An arginine at the end of a helix, flanked by other positively charged side chains, marked the binding site on the target, a TetR family transcriptional regulator from Gammaproteobacteria. Another part of the site mixed glutamates with alanines.

Target sequence: MARKPTEERREEIVQALLALAAERGASNVSTQAIADRVGIAQPTIFRHFPTRDAIFRAALDSIGRKLLDVLTPILSGRGPADTRLRKLLTRQLRFISRRKGLPRLIFSERLHLEDPELKVVVRSIMDRYTSRLETLLQEGTGQGCFRQDLEAAETARLIVAMIQGLVMRWSLSDFEFPLDQQGEVLWRLLEPALLAQPTRSPSAPGPHQHSFG

Starting binder, a helical miniprotein of 93 residues: SVLELIEDTQDLIDATDDLIDDLEDAGNPKDKDTIKQLKKILKSLEVILKILEAISDAIDQGVHSDDQDMKIRMFYNQVKSYQVTVANFARAR

Predicted structure:
């Protein structure tokens, strides 16, 4: 699908912001630096985005939509919830591992203090994801995959916290460990805490449920 | 631009990875050769991405050359070709 020239320019600006945020942190990214990276004059930035903060919000919106494209088939799909949870963890962390600017935007304290609307957007995205994860956990309990005493809301919040903690440490280490491998590690940790007893489970999908060893 | 190509390459890597996972999960023996082709495409895209990121970093530091421009054009065509191939495999399932 071909992009309009204006849409192409906006995406270039957003990608420049993300690259600079990865390199130097979101608080240290000026509109002049973005313009230099794209190869345009700074006033051209303002024809597309009235403020620097609008660029940040567009960047989060762009990444958020792409992440949803990856995750929605899993969250809204059919089949065993335990297989879908494993896919969710692995694909989410793999997606993020290719986008180093994302943690530098989301975890920027200075950005959140300076842009209340951005804070609301980030919180809304996190709340929506947590709610959808809770629904997946409830589906798994209903299917017999997950134990019947699972507190889905609390478990969803803890899983989100573990993902966020991994991503934050990955960013703080200047991306030195393989985040893309951590989804499977996280699944192996969570599996014994979540799954129902094997004799009570409905039929599980083939080799992916217990195949790592 | 190199930034736009980096974005497109990242998106295609995601799509290719996800398609491989879905085909492996389905376990259909007829998909074996397709999975093999997709894994080769994935490896090629990962190499392309690393080179494009290196070019982007060099340009940001003020180093710009005809060799870089030639590589960007070559990779643009190659990524576009892979987009068509991966999309065709995705529609066939």
């Amino acid at each position: 699908m071909a992009r309009k020239p204006t849409e192409e320019r906006r995406e270039e600006i957003v990608q420049a912001l993300l690259a600079l945020a990865a390199e130097r942190g979101a608080s240290n990214v000026s509109t002049q630096a973005i313009a230099d990276r794209v190869g345009i004059a700074q006033p051209t930035i303002f024809r597309h985005f009235p403020t620097r903060d609008a660029i940040f919000r567009a960047a989060l919106d762009s990444i958020g939509r792409k992440l949803l494209d990856v995750l929605t088939p899993i969250l809204s799909g059919r089949g065993p919830a335990d297989t879908r949870l494993r896919k969710l963890l692995t694909r989410q962390l793999r997606f993020i591992s290719r986008r180093k600017g994302l943690p530098r935007l989301i975890f920027s304290e200075r950005l959140h203090l300076e842009d209340p609307e951005l804070k609301v957007v980030v919180r809304s995205i996190m709340d929506r994801y947590t709610s959808r994860l809770e629904t997946l956990l409830q589906e798994g309990t209903g299917q017999g995959c997950f134990r019947q005493d699972l507190e889905a809301a609390e478990t969803a919040r803890l899983i989100v916290a573990m993902i966020q903690g991994l991503v934050m440490r990955w960013s703080l280490s200047d991306f030195e460990f393989p985040l893309d491998q951590q989804g499977e590690v996280l699944w192996r940790l969570l599996e014994p805490a979540l799954l129902a007893q094997p004799t009570r489970s409905p039929s599980a999908p083939g080799p992916h449920q217990h195949s790592f060893g | 631009s190199v930034l736009e190509l980096i974005e497109d390459t990242q998106d295609l890597i995601d799509a290719t990875d996800d398609l491989i996972d879905d085909l492996e999960d389905a376990g259909n023996p007829k998909d074996k050769d397709t999975i093999k082709q997709l894994k080769k495409i994935l490896k090629s895209l990962e190499v392309i991405l690393k080179i494009l990121e290196a070019i982007s970093d060099a340009i940001d530091q003020g180093v710009h050359s005809d060799d870089q421009d030639m590589k960007i054009r070559m990779f643009y065509n190659q990524v576009k070709s892979y987009q068509v191939t991966v999309a065709n495999f995705a529609r066939a399932r």

That arginine, R98, and its neighbours R91, R94 and R99 faced a row of aspartates on the binder's first helix. Each candidate was made from the best design so far and compared with it, and only improvements were carried forward. All structures and binding changes were computed, not measured in the lab.

## Candidate 1: D21→Q + S56→L

Binder D21 formed salt bridges with target R91 and R94, while S56, on the second helix, hydrogen-bonded to target R37. Computed binding went down sharply. No reliable pose emerged, and although lost charge pairing was a plausible cause, neither swap could be blamed alone.

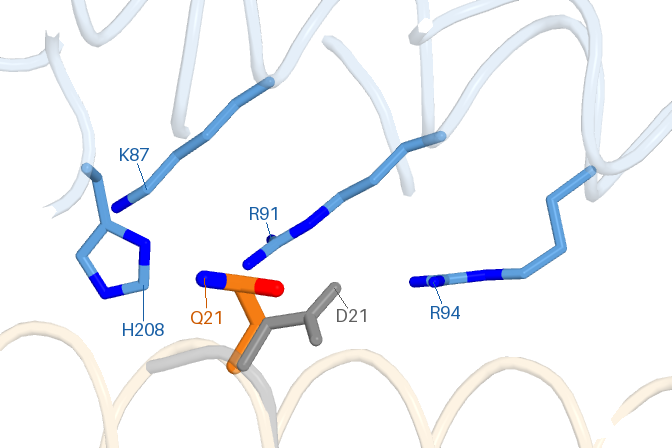
D21→Q laid onto the earlier pose, with the old side chain gray, the new one orange and target residues, including K87, R91 and R94, blue. These views use one predicted model apiece and draw its polar contacts as dashes; a bond that most other predictions lack is treated as absent in the text.

## Candidate 2: I13→M

I13, midway along the binder's first helix, rested against target R98. Methionine was predicted to boost binding greatly and was kept. It touched the same arginine, so its flexible, unbranched chain may simply have fitted the hydrocarbon stem of R98 better.

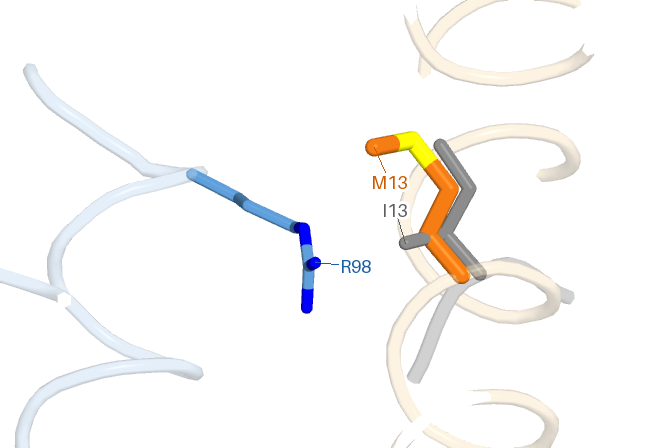
I13→M beside target R98.

## Candidate 3: D21→S

In the new best design, binder D21 paired with target R94. Serine was predicted to be highly damaging. The binder could not be placed with confidence, suggesting that a small, neutral hydroxyl was a poor substitute for the negative charge.

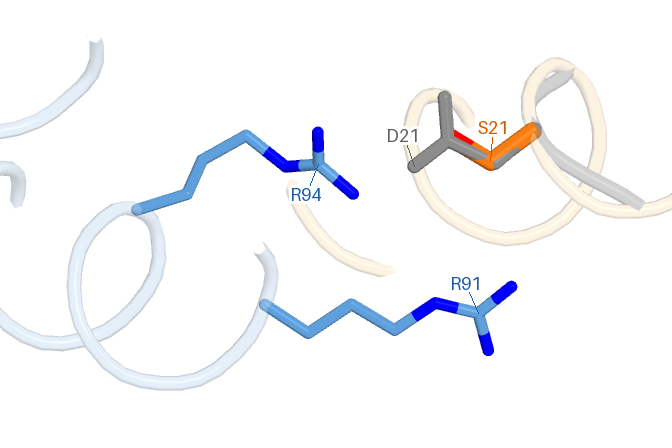
D21→S superimposed on the earlier pose, near target R91 and R94.

## Candidate 4: D14→K

Binder D14 bridged target R98 and R99. With lysine there, the candidate underperformed badly in silico. It had no dependable pose, probably because a positive side chain replaced attraction to these arginines with repulsion.

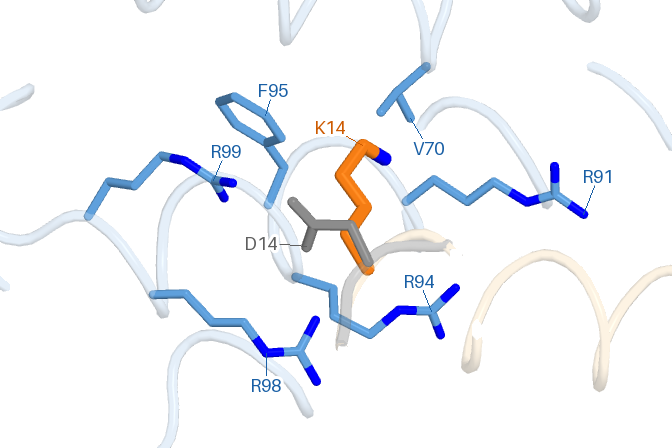
D14→K laid onto the earlier pose, near target F95, R98 and R99.

## Candidate 5: L3→E

Near the start of the binder's first helix, L3 lay against target A16. The swap was predicted to be strongly deleterious. The binding arrangement became uncertain, perhaps because this design relied on a nonpolar contact that glutamate could not supply.

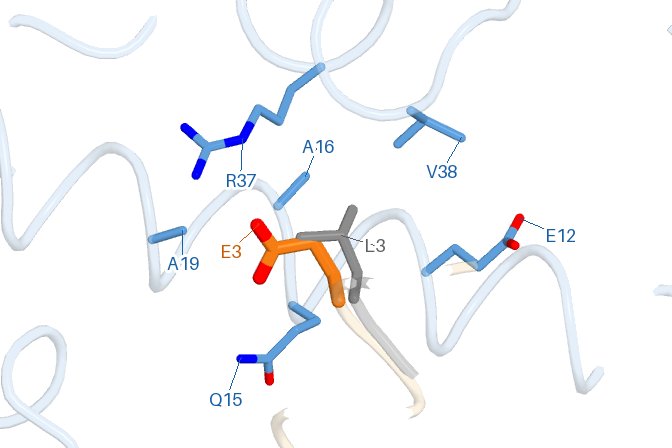
L3→E overlaid on the earlier pose, near target Q15, A16 and R37.

## Candidate 6: D14→Q

Binder D14, the partner of target R98 and R99, became a neutral amide. Computed binding fell steeply, and no convincing pose remained. Glutamine can form hydrogen bonds, so polarity alone apparently could not replace the short, charged aspartate.

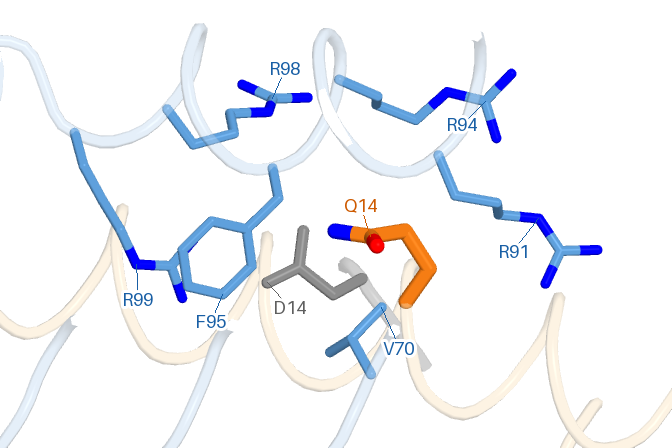
D14→Q with target V70, F95, R98 and R99.

## Candidate 7: M13→D

Binder M13 leaned on target R98. Aspartate was predicted to diminish binding greatly. It still touched R98 and even added a salt bridge, while binder E7 lost its packing against target K66. Position 13 seemed to need nonpolar bulk more than another charge pair.

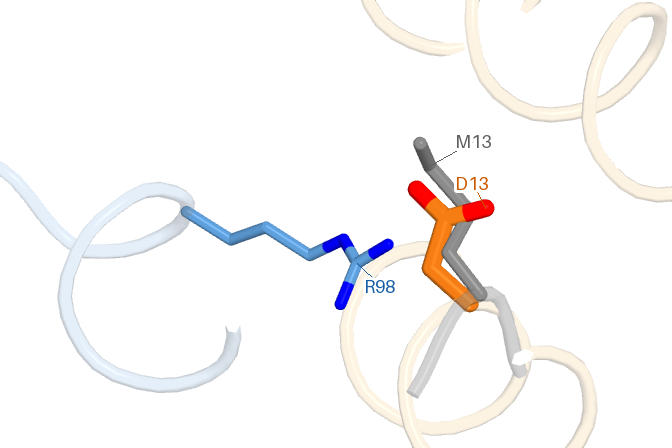
M13→D next to target R98.

## Candidate 8: E4→L + D60→G

Binder E4 sat against the like-charged target E8 and E12. On the second helix, D60 formed salt bridges with target R24 and R37 but also lay near E23. Together the swaps were predicted to be highly advantageous, and both were carried forward.

L4 nestled against target E8, E11 and E12, G60 only grazed R37, and binder E7 gained a salt bridge to target R3. Both swaps removed an acid from beside target acids, so reduced repulsion was a likely reason, possibly helped by leucine covering the glutamates' hydrocarbon stems. Their separate contributions remained unknown.

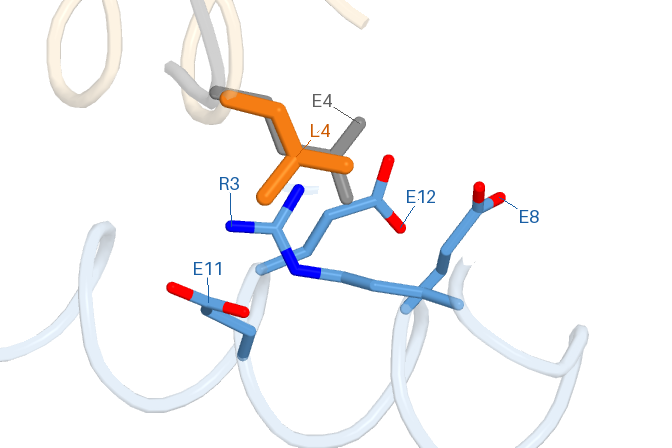
E4→L among target R3, E8, E11 and E12.

## Candidate 9: D14→A

Alanine removed the carboxylate that linked binder D14 to target R98 and R99. Computed binding went down. A14 merely brushed target V70, F95 and R98, and binder D18 and D22 lost salt bridges to R94 and R91, respectively. As with lysine and glutamine, the missing negative charge was the likely cost.

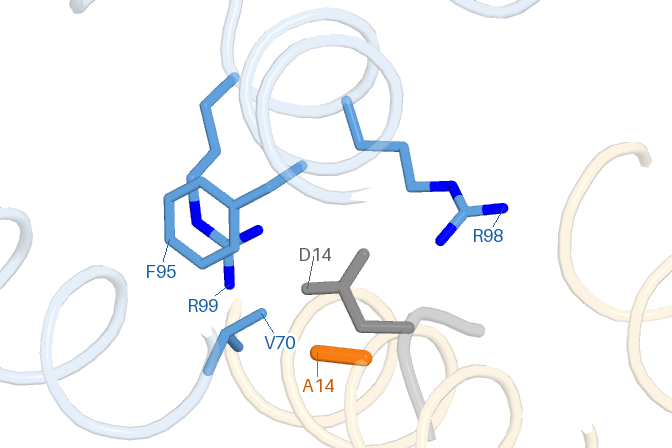
D14→A near target V70, F95, R98 and R99.

## Candidate 10: L3→E

Binder L3 now contacted target Q15, A16, R37 and V38. In this background, glutamate was predicted to be neutral and was not retained. E3 touched Q15 and formed a salt bridge with R37, which may have offset the lost packing. The contrast with candidate 5 suggested that a swap's effect depended on the rest of the interface.

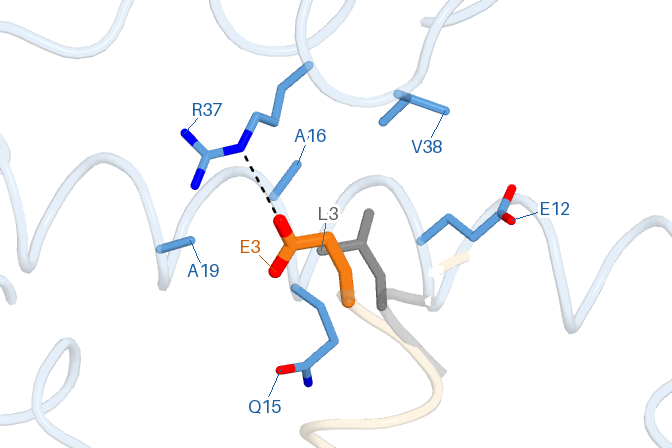
L3→E with target Q15, A16, R37 and V38.

## Candidate 11: D18→Y

Binder D18 made salt bridges with target R91 and R94. Tyrosine was predicted to be tolerated, without a gain, so aspartate stayed. The new side chain lay against target V70 and R91; either this packing compensated, or the salt bridges had contributed little.

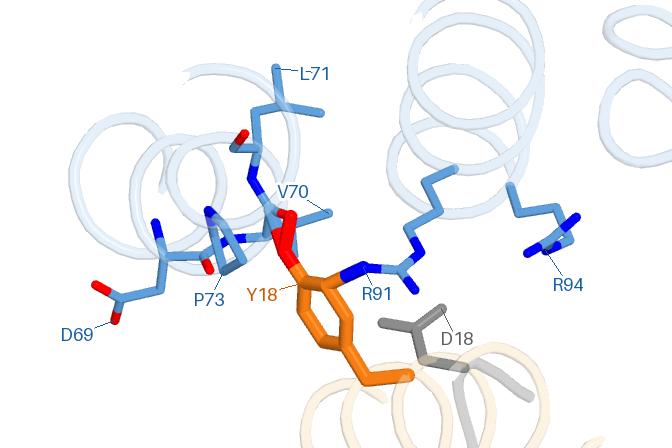
D18→Y beside target V70, R91 and R94.

## Candidate 12: D21→R

This swap reversed the charge of binder D21, which paired with target R94. The candidate underperformed in silico. R21 sat close to R94, presumably repelling it, which agreed with the serine result in pointing to a preference for an acid.

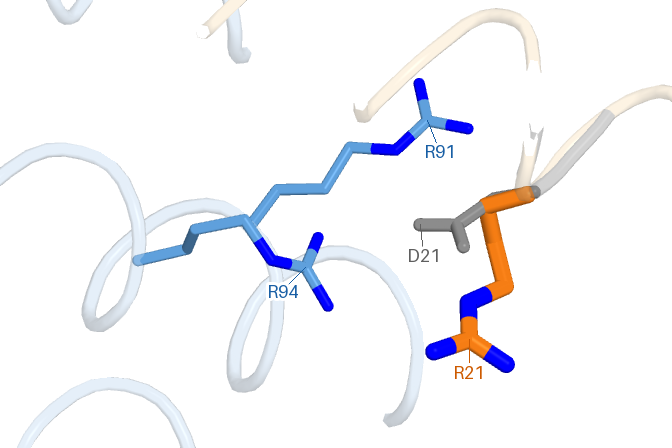
D21→R facing target R91 and R94.

## Candidate 13: D18→S

Binder D18, still bridging target R91 and R94, became serine. The swap was predicted to be beneficial and joined the best design so far. S18 hydrogen-bonded to R91, while binder D14 gained packing against target V70 and F95 and a backbone hydrogen bond to R91. As tyrosine had suggested, the charge appeared dispensable, and a smaller residue may have let the helix settle closer.

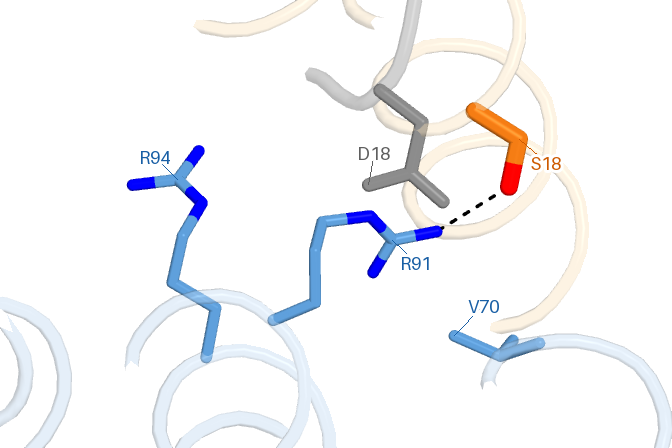
D18→S near target V70, R91 and R94.

## Candidate 14: D17→W

Binder D17 formed salt bridges with target R91, R94 and R98. Computed binding dropped heavily with tryptophan. W17 lay against R91 and R94, but the salt bridges vanished, along with the hydrogen bonds from binder D14 and S18 to R91. Lost charge and added bulk probably both disturbed this network.

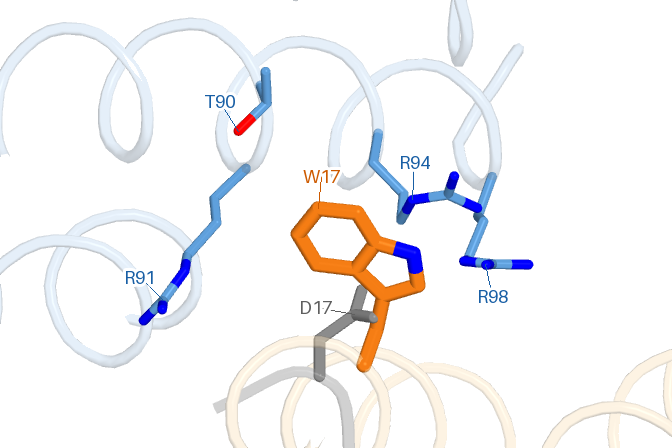
D17→W among target T90, R91, R94 and R98.

## Candidate 15: S56→L + K80→G

Binder S56 hydrogen-bonded to target R37, whereas K80, on the third helix, had no consistent partner on the target. The pair was predicted to be neutral and was not kept. L56 traded hydrogen bonds for packing against R37, and G80 stayed out of contact. This made D21→Q the likelier culprit in candidate 1, although the backgrounds differed.

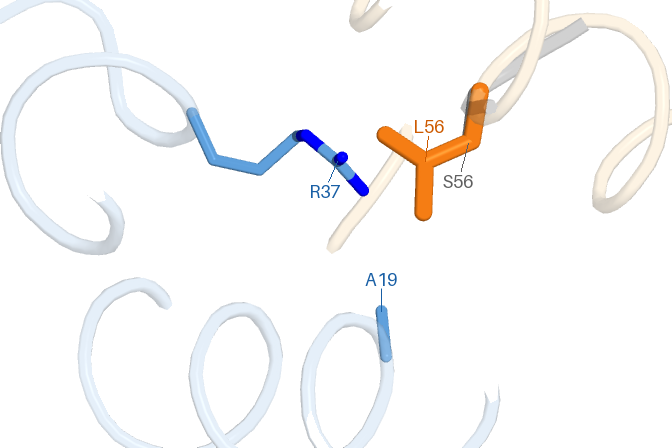
S56→L with target A19 and R37.

## Candidate 16: E53→D

E53, on the binder's second helix, made only glancing contact with target R98. Shortening it left computed binding about the same, and the swap was dropped. D53 had no lasting target contact, suggesting that this position contributed little.

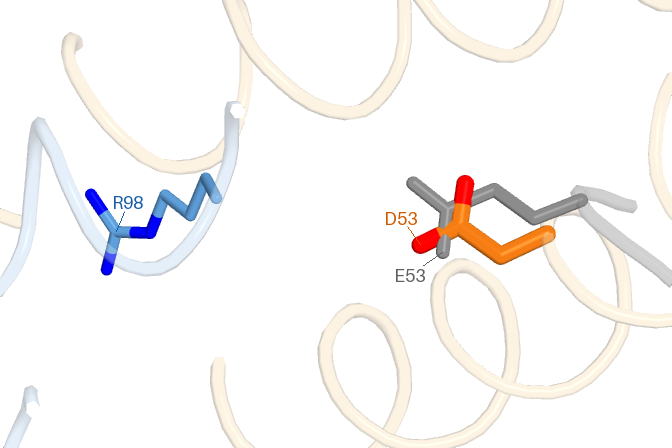
E53→D and target R98.

## What the predictions favored

The best design overall was candidate 13, carrying E4→L + I13→M + D18→S + D60→G. It far outperformed the start in silico, with a confidently modelled interface.

Final sequence: SVLLLIEDTQDLMDATDSLIDDLEDAGNPKDKDTIKQLKKILKSLEVILKILEAISDAIGQGVHSDDQDMKIRMFYNQVKSYQVTVANFARAR

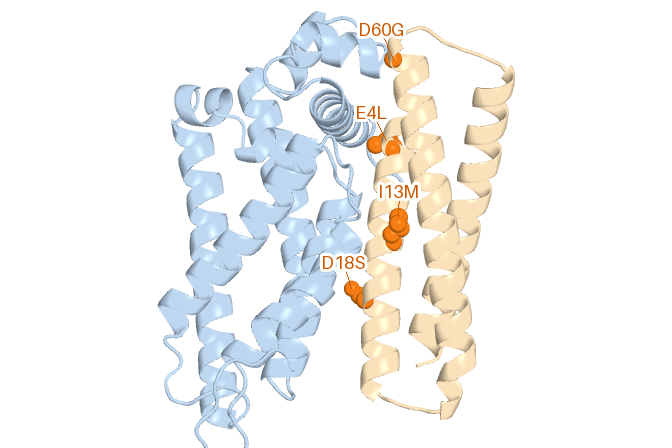
The final complex, with the target pale blue, the binder pale orange and side chains that differ from the start as orange spheres.

The predictions favored a binder helix presenting aspartates at positions 14, 17 and 21 to the target's R91, R94, R98 and R99. Acids were not preferred everywhere along this patch: position 13 did best with a flexible, nonpolar methionine against R98, and position 18 with a small serine hydrogen-bonding to R91.

Near the target's glutamates, the predictions favored leucine at binder position 4 and glycine at 60, tested only together. Leucine was the safer choice at 3, while 53 and 56 accepted the swaps tried. The changes to avoid, by these predictions, were neutralizing or reversing the key aspartates, putting tryptophan at 17, and trading the packing at 13 for a salt bridge.